Biochemist: A glycine sits just past the end of a helix in this site, leaving its backbone unshielded by any side chain. The target is a toxin from an uncultured bacterium, and the binder is a nanobody, numbered sequentially along its chain.

Target sequence: MKYLDWDEKKNQKLISERGISFEEIKVAMESGKILDNFDHSNQTHYPGQKIMAVEINGYVYLVPYVEEKKKYFLKTIIPSRKATKKYLRR

Starting nanobody: QVQLVESGGGLVQPGGSLRLSCVDSRSILSGSVMNWYRQAPGKERELVAALTIYDTAEYADSVKGRFTISRDNAKNTVYLQMRDLKPEDTAVYYCNLFNWGTFKLVPWGQGTQVTVSS

Predicted starting complex, target first:
């Protein structure tokens, strides 16, 4: 079974700039707040990259990630008004 | 490709009970997070209950003490037992499952309607 990993420097930047952390994403996933899981639309520039839609406190975040041999590596966390409308508010 | 099938909804009086079922045609309940969401007309879809990866139950505040989530691995089924139903519980109820071993989401199906009227 593969573990979740991320760049801690990126994590600290996300915390300081967006008020959200990879740890919060992990907890939300463990609590069933995964709404969708799909391939990145731009496979030319992001080959093998997938995106997870995760809900935290009524808002949806897009979490690009890649699968590696022993881990899933989370790239960033994108707050998305469009995804919030798509998955929660329709 | 494989979707969960929700069932057990219906019309019930306030104070009544229903048990919803969610069937996973594969047998990958171990290592999964299992969830019930609901959506009433004109409202946001909301998480109602979850079995976490630690096999503990979590509930929305609006249903705590009234709803119970459980599973039966032998039947590949997740249940939502609803008691003391109120008009505000009227909604379409959906279930989904995320398996951590395969890292795959089994998306919700068409849902099952619960109507609490009178």
């Amino acid at each position: 079974m593969k573990y979740l990993d991320w760049d801690e420097k990126k994590n600290q930047k996300l915390i300081s700039e967006r008020g959200i952390s990879f740890e919060e994403i992990k907890v939300a996933m463990e609590s069933g707040k995964i709404l969708d899981n799909f391939d990145h639309s731009n496979q030319t520039h992001y080959p093998g990259q997938k995106i997870m839609a995760v809900e935290i406190n009524g808002y949806v975040y897009l979490v690009p990630y890649v699968e590696e041999k022993k881990k899933y590596f989370l790239k960033t966390i994108i707050p998305s008004r469009k995804a919030t409308k798509k998955y929660l508010r329709r | 490709q494989v979707q969960l099938v929700e069932s057990g909804g219906g019309l019930v009086q306030p104070g009544g009970s229903l048990r919803l079922s969610c069937v996973d045609s594969r047998s990958i309940l171990s290592g999964s997070v299992m969830n019930w969401y609901r959506q009433a007309p004109g409202k946001e879809r909301e998480l109602v209950a979850a079995l976490t990866i630690y096999d503990t139950a979590e509930y929305a505040d609006s249903v705590k003490g009234r709803f119970t989530i459980s599973r039966d691995n032998a039947k590949n089924t997740v249940y939502l037992q609803m008691r003391d139903l109120k008009p505000e519980d009227t909604a379409v109820y959906y279930c989904n499952l995320f398996n951590w071993g395969t890292f795959k989401l089994v998306p919700w199906g068409q849902g099952t309607q619960v109507t609490v009227s009178s």

How do they meet?

Structural biologist: Every structure and binding outcome here comes from prediction, with nothing measured. The nanobody's CDR1 and CDR2 loops face the helix end at target E30 and S31. CDR3 reaches a hydrophobic patch around target M29, while framework residues meet the stretch from the glycine, G32, to L35, as well as L88 and R89.

Biochemist: Each candidate is compared with the parent sequence, the best design so far. In CDR1, N35 rests against target G32 and hydrogen-bonds to its backbone. What does N35Y do?

Structural biologist: It is expected to reduce affinity sharply. The candidate has no reliable binding pose, probably because a tyrosine ring cannot fit where the target backbone comes so close.

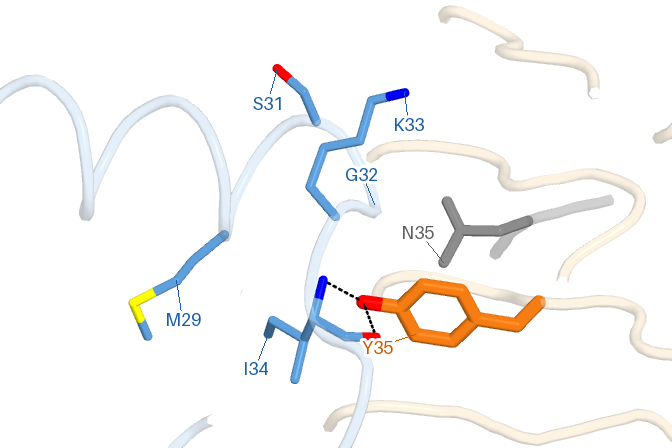
N35Y near target S31, G32 and K33, with the old side chain gray, the new one orange and target residues blue. Dashes in these pictures mark polar contacts in a single prediction; the text goes by what most predictions agree on, which may be fewer bonds.

Biochemist: F103 in CDR3 nestles among target L4, M29, M52, Y65 and Y72, and its backbone hydrogen-bonds to target N37. How does F103N fare?

Structural biologist: It is predicted to be very harmful, and the binding pose becomes uncertain. A small polar amide would leave this greasy pocket underfilled.

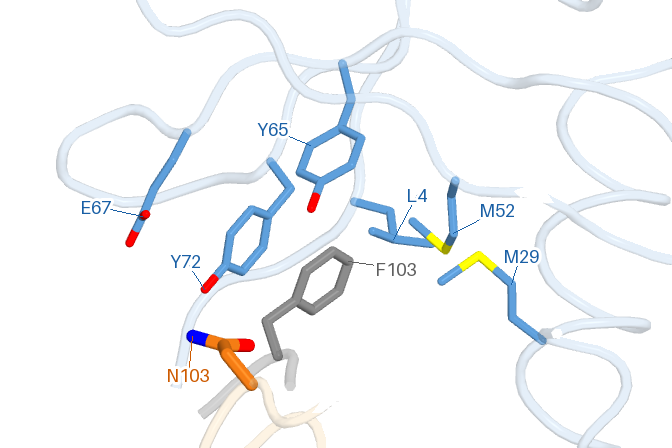
F103N laid onto the parent's pose, with target L4, M29, M52, Y65 and Y72.

Biochemist: And F103Y, which puts a hydroxyl on the ring in that pocket?

Structural biologist: That too is expected to reduce affinity greatly, with no dependable pose. The pocket may offer the hydroxyl neither room nor a hydrogen-bond partner.

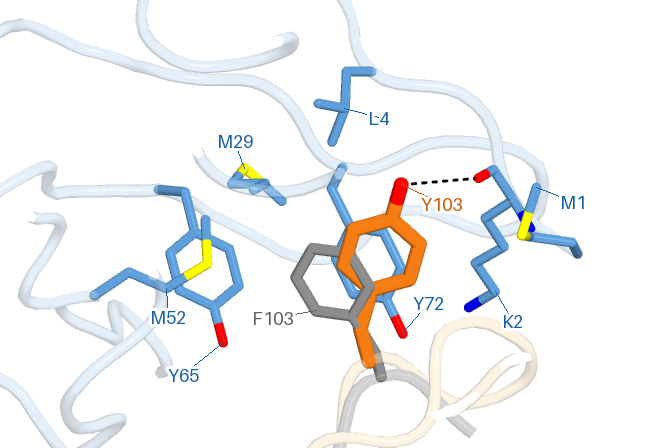
F103Y with target L4, M29, M52, Y65 and Y72.

Biochemist: What about F103L, replacing the same ring with a branched hydrocarbon?

Structural biologist: It is predicted to be harmful, though less so than asparagine or tyrosine. The pose is again uncertain. Leucine keeps the hydrophobic character but presumably cannot fill the space as a flat ring does.

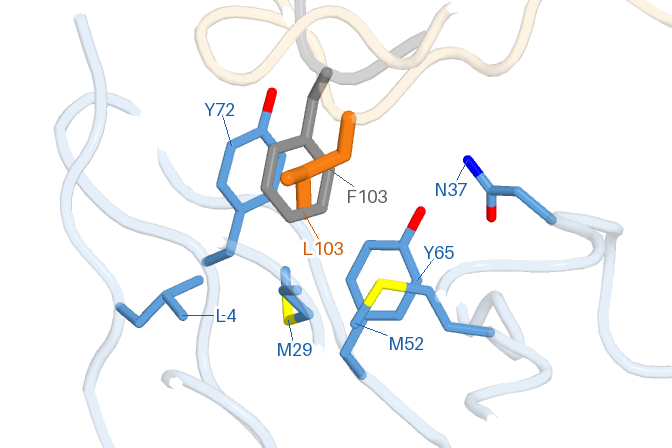
F103L with target L4, M29, M52, Y65 and Y72.

Biochemist: V33 in CDR1 lies against target E30, S31 and G32. What happens with V33F?

Structural biologist: The substitution is expected to reduce affinity severely, and no convincing complex emerges. A large ring here probably holds the nanobody away from the helix end.

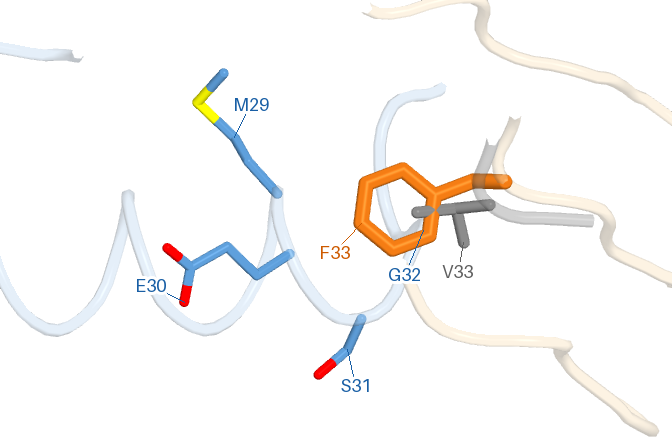
V33F beside target M29, E30, S31 and G32.

Biochemist: T102 in CDR3 only grazes target Y72. What is the prediction for T102V?

Structural biologist: It is predicted to be harmful, leaving the pose in doubt. So faint a contact does not explain that, although the threonine hydroxyl might help shape the loop.

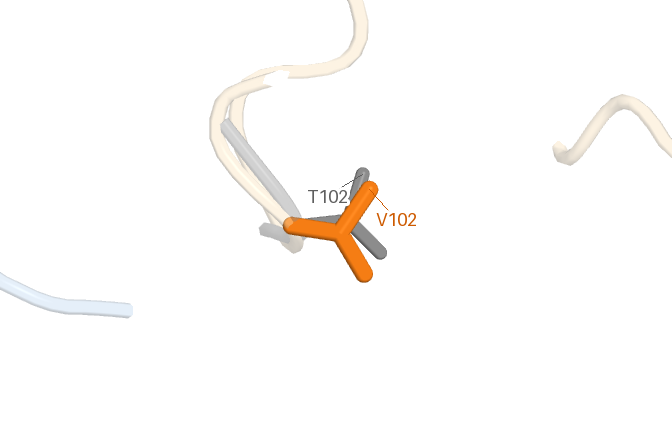
T102V, with no target residue close enough to be drawn.

Biochemist: Further along CDR3, L105 leans on target D36. How about L105A?

Structural biologist: It is expected to reduce affinity substantially, and the nanobody cannot be placed reliably. Alanine is likely too short to cover the target strand there.

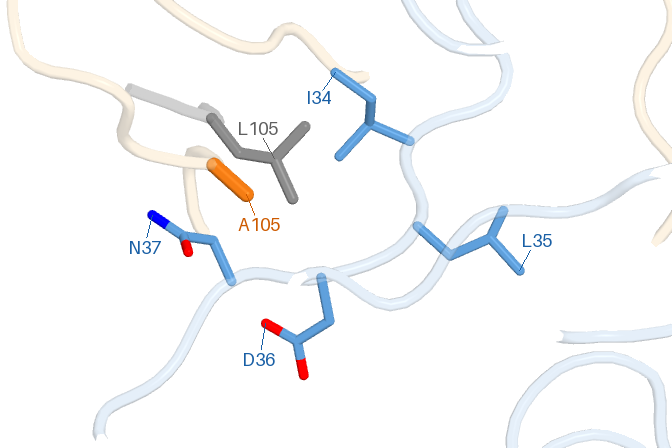
L105A beside target I34, L35, D36 and N37.

Biochemist: Back at F103, among target L4, M29, M52, Y65 and Y72, what does F103D do?

Structural biologist: It is predicted to be very harmful, with no trustworthy pose. Burying a carboxylate means stripping away its water, and this pocket probably offers little in return.

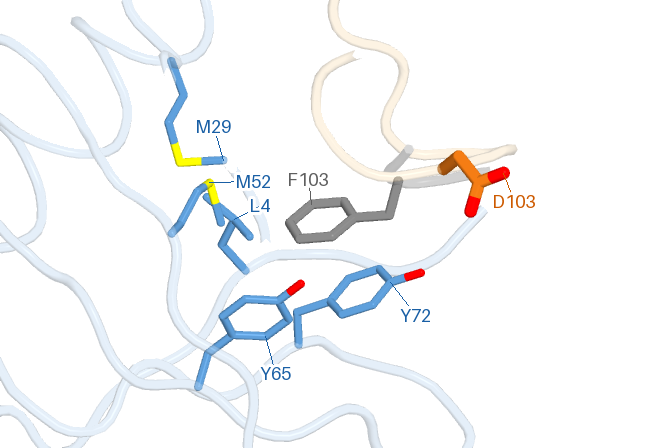
F103D laid onto the parent's pose, with target L4, M29, M52, Y65 and Y72.

Biochemist: E58 in CDR2 hydrogen-bonds to target S31. What follows from E58Y?

Structural biologist: The candidate is expected to reduce affinity sharply, and its pose is unresolved. The ring's bulk or the loss of charge could be responsible, so the hydrogen bond itself need not be the cause.

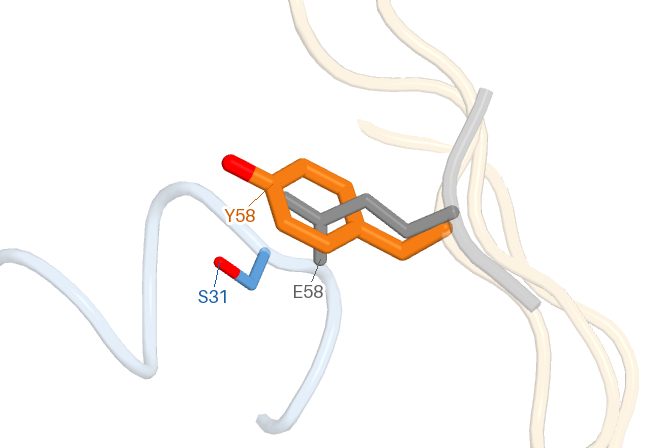
E58Y near target S31.

Biochemist: V106 in CDR3 has no steady contact with the target. What about V106A?

Structural biologist: It is expected to enhance affinity, and this candidate becomes the parent sequence. Alanine makes no steady contact either, but nearby L105 now touches target L35, and framework W108 hydrogen-bonds to that residue's backbone. Meanwhile, the nanobody's N35 stops pressing on target G32, and its Y37 and N96 lose hydrogen bonds to the backbone of target G32 and I34, respectively. The smaller side chain may let CDR3 settle differently along the strand.

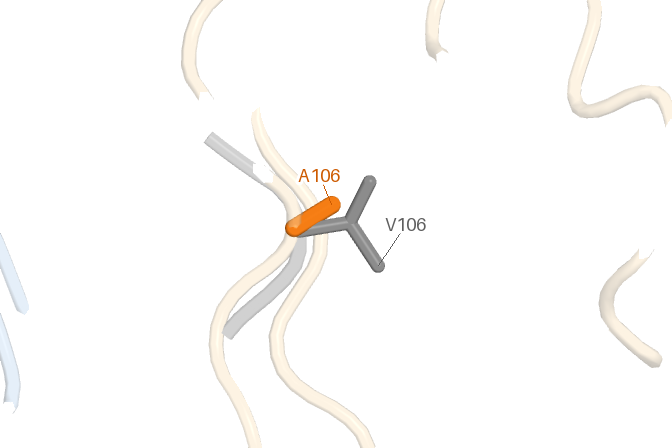
V106A, with no target residue near enough to be shown.

Biochemist: Y54 in CDR2 touches and hydrogen-bonds to target E30, while F103 occupies its hydrophobic pocket. How do Y54F and F103L do together?

Structural biologist: The pair is predicted to be very harmful and yields no reliable pose. F103L was already unfavorable in the earlier parent. Removing the tyrosine hydroxyl may add to the damage, but Y54F is not assessed alone.

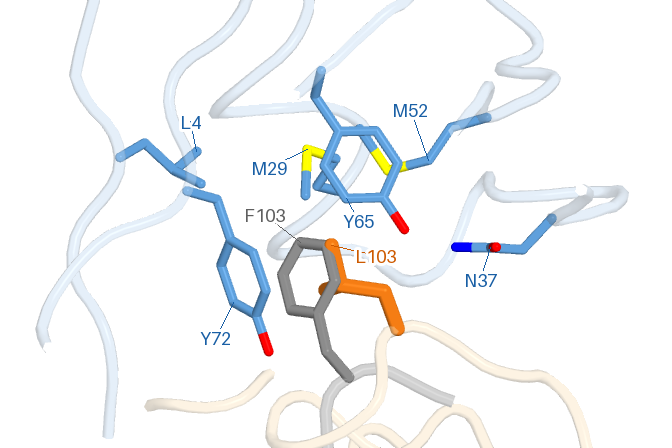
The F103L substitution of this pair, with target L4, M29, M52, Y65 and Y72.

Biochemist: V33 now touches target E30 and G32. I53 in CDR2 rests on target E30, and their backbones share a hydrogen bond. What about V33T with I53L?

Structural biologist: Together they are predicted to be helpful, and both enter the parent sequence. T33 touches target E30, S31 and G32, while L53 keeps the isoleucine's contacts. The nanobody's N35 regains its fit against target G32, its Y37 hydrogen-bonds to target E55, and its T52 meets target S31. The loops may sit more snugly around the helix end, though neither substitution can take the credit individually.

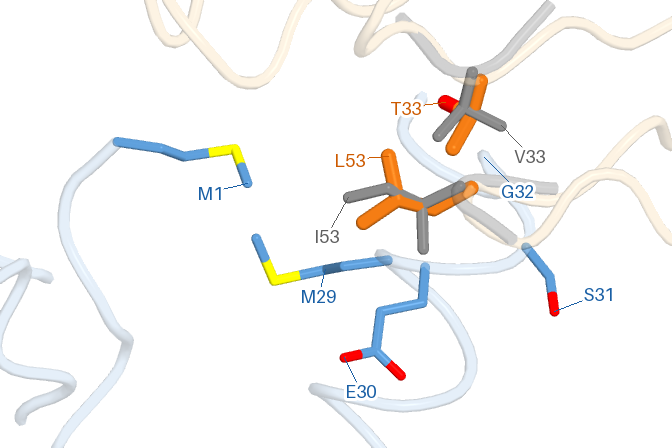
V33T and I53L with target M29, E30, S31 and G32.

Biochemist: A50 in CDR2 just brushes target S31, and L105 covers target L35 and D36. What do A50I and L105K do?

Structural biologist: They are expected to reduce affinity. I50 presses on target S31, and K105 keeps the leucine's contacts but shows no salt bridge to target D36. The nanobody's N96 gains a hydrogen bond to the target G32 backbone, while its N35 loses close contact there and E58 loses its bond to target S31. Crowding by isoleucine or a poorly placed lysine charge could be to blame.

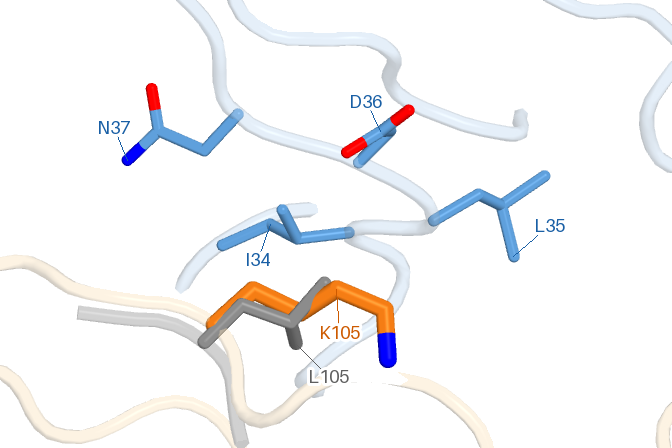
The L105K substitution beside target I34, L35, D36 and N37.

Biochemist: In this parent's CDR3, N96 again hydrogen-bonds to the backbone of target I34, and F98 contacts target I34 and M52. How does N96W with F98V fare?

Structural biologist: The combination is predicted to be very harmful, without a credible pose. It swaps a small hydrogen-bonding amide for a bulky ring while shrinking a hydrophobic neighbor, and either change might spoil the fit.

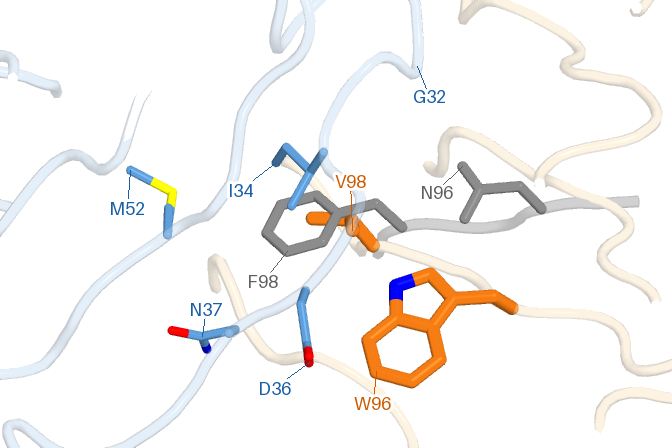
N96W and F98V with target G32, I34, D36, N37 and M52.

Biochemist: N35 sits against target G32 and hydrogen-bonds to its backbone. What happens with N35S?

Structural biologist: It is expected to enhance affinity and is carried into the parent sequence. Serine keeps both interactions, although E58 loses its hydrogen bond to target S31. Given the tyrosine result, this looks like a tight spot where a smaller polar group reaches the backbone with less crowding.

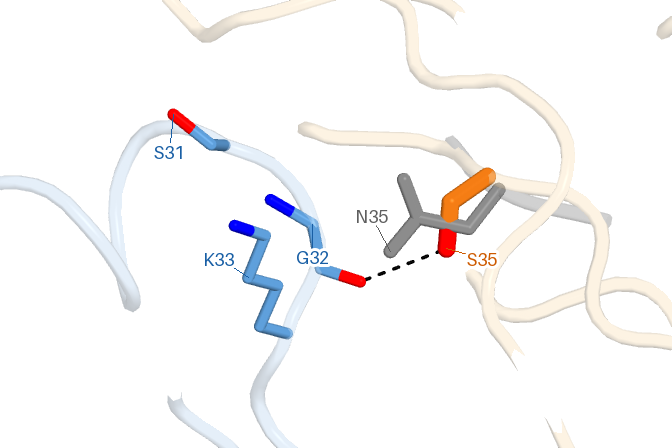
N35S beside target S31, G32 and K33.

Biochemist: F98 currently lies against target I34. What about F98I alone?

Structural biologist: It is expected to reduce affinity greatly. Isoleucine still touches target I34. Elsewhere, L53 reaches target M1 and the W100 backbone hydrogen-bonds to target Y72, but F103 loses contact with target L4. The ring at 98 may therefore brace CDR3 so that F103 seats properly.

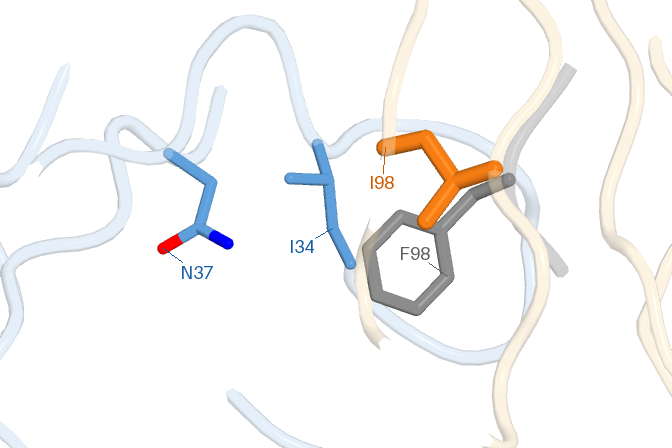
F98I near target I34 and N37.

Biochemist: L53 has side-chain contact and a backbone hydrogen bond with target E30. What does the reversion L53I do?

Structural biologist: It is predicted to be harmless, with no real gain, so the parent keeps leucine. Both interactions persist, as is reasonable for similar side chains on an unchanged backbone.

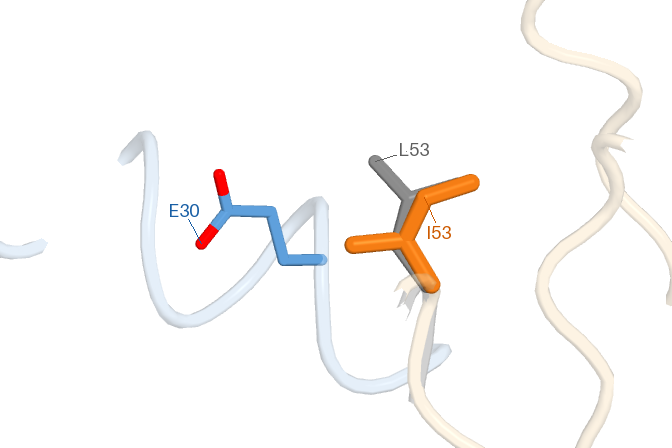
L53I beside target E30.

Biochemist: T33 in this parent touches target E30. And the reversion T33V?

Structural biologist: This is also predicted to be harmless, leaving things about level, and threonine stays. Valine touches target E30 and S31, and E58 recovers its bond to target S31. Compact size seems to matter more here than the hydroxyl. Since neither reversion matters alone in this parent, the earlier gain from V33T with I53L remains unassigned.

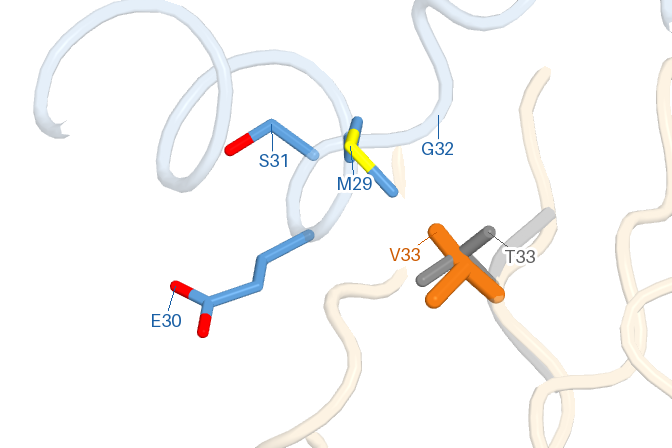
T33V with target M29, E30, S31 and G32.

Biochemist: W100 in CDR3 spreads over target M1, L4, M29 and E30. What if W100L accompanies T33V, at the position touching target E30?

Structural biologist: That candidate is predicted to be harmful. V33 again meets target E30 and S31, but L100 only skims target M1 and M29. The nanobody's T52 loses target S31, and L53 loses both interactions with target E30. Because T33V alone changes little, the likely cause is the missing tryptophan ring, whose breadth may also steady CDR2 against the helix.

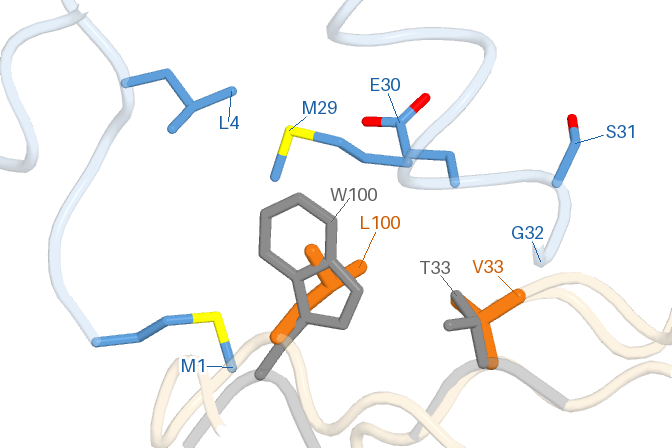
T33V and W100L with target M1, L4, M29, E30, S31 and G32.

Biochemist: Which design comes out best overall?

Structural biologist: The one carrying V33T, N35S, I53L and V106A. It is expected to enhance affinity greatly over the starting nanobody, and its interface is modelled with confidence.

Final nanobody: QVQLVESGGGLVQPGGSLRLSCVDSRSILSGSTMSWYRQAPGKERELVAALTLYDTAEYADSVKGRFTISRDNAKNTVYLQMRDLKPEDTAVYYCNLFNWGTFKLAPWGQGTQVTVSS

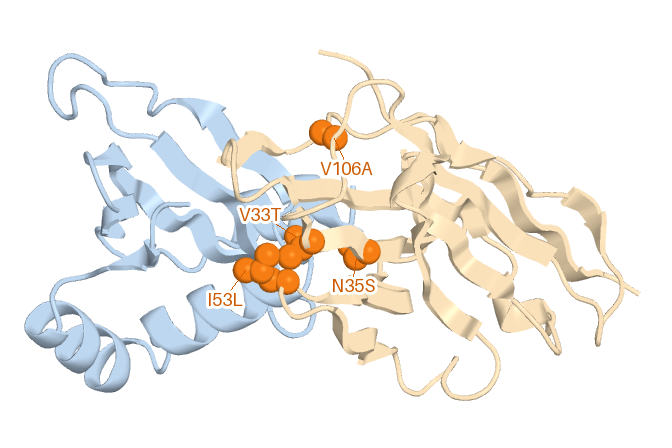
The final complex, with the target pale blue, the nanobody pale orange and the side chains that differ from the start as orange spheres.

Biochemist: What does this target want from a binder?

Structural biologist: The predictions favor aromatic side chains in CDR3: F103 in the pocket formed by target L4, M29, M52, Y65 and Y72, W100 across the neighboring surface, and F98 against target I34. Leucine at binder position 105 suits the strand at target L35 and D36, with threonine retained at 102 and a small alanine at 106.

Around the helix end and target G32, they favor compact binder residues: serine at 35, threonine or valine at 33, and leucine or isoleucine at 53. The modelled interface also includes hydrogen bonds from binder Y54 to target E30, Y37 to target E55, and N96, W108 and R45 to the backbone of target I34, L35 and L88, respectively. Binder E44 forms a salt bridge with target R89. The individual worth of those links is untested.

The predictions argue against large rings at binder positions 33, 35 and 58, against polar or charged groups at 103, even an added hydroxyl, and against shrinking the hydrophobic side chains at 98, 100, 103 and 105.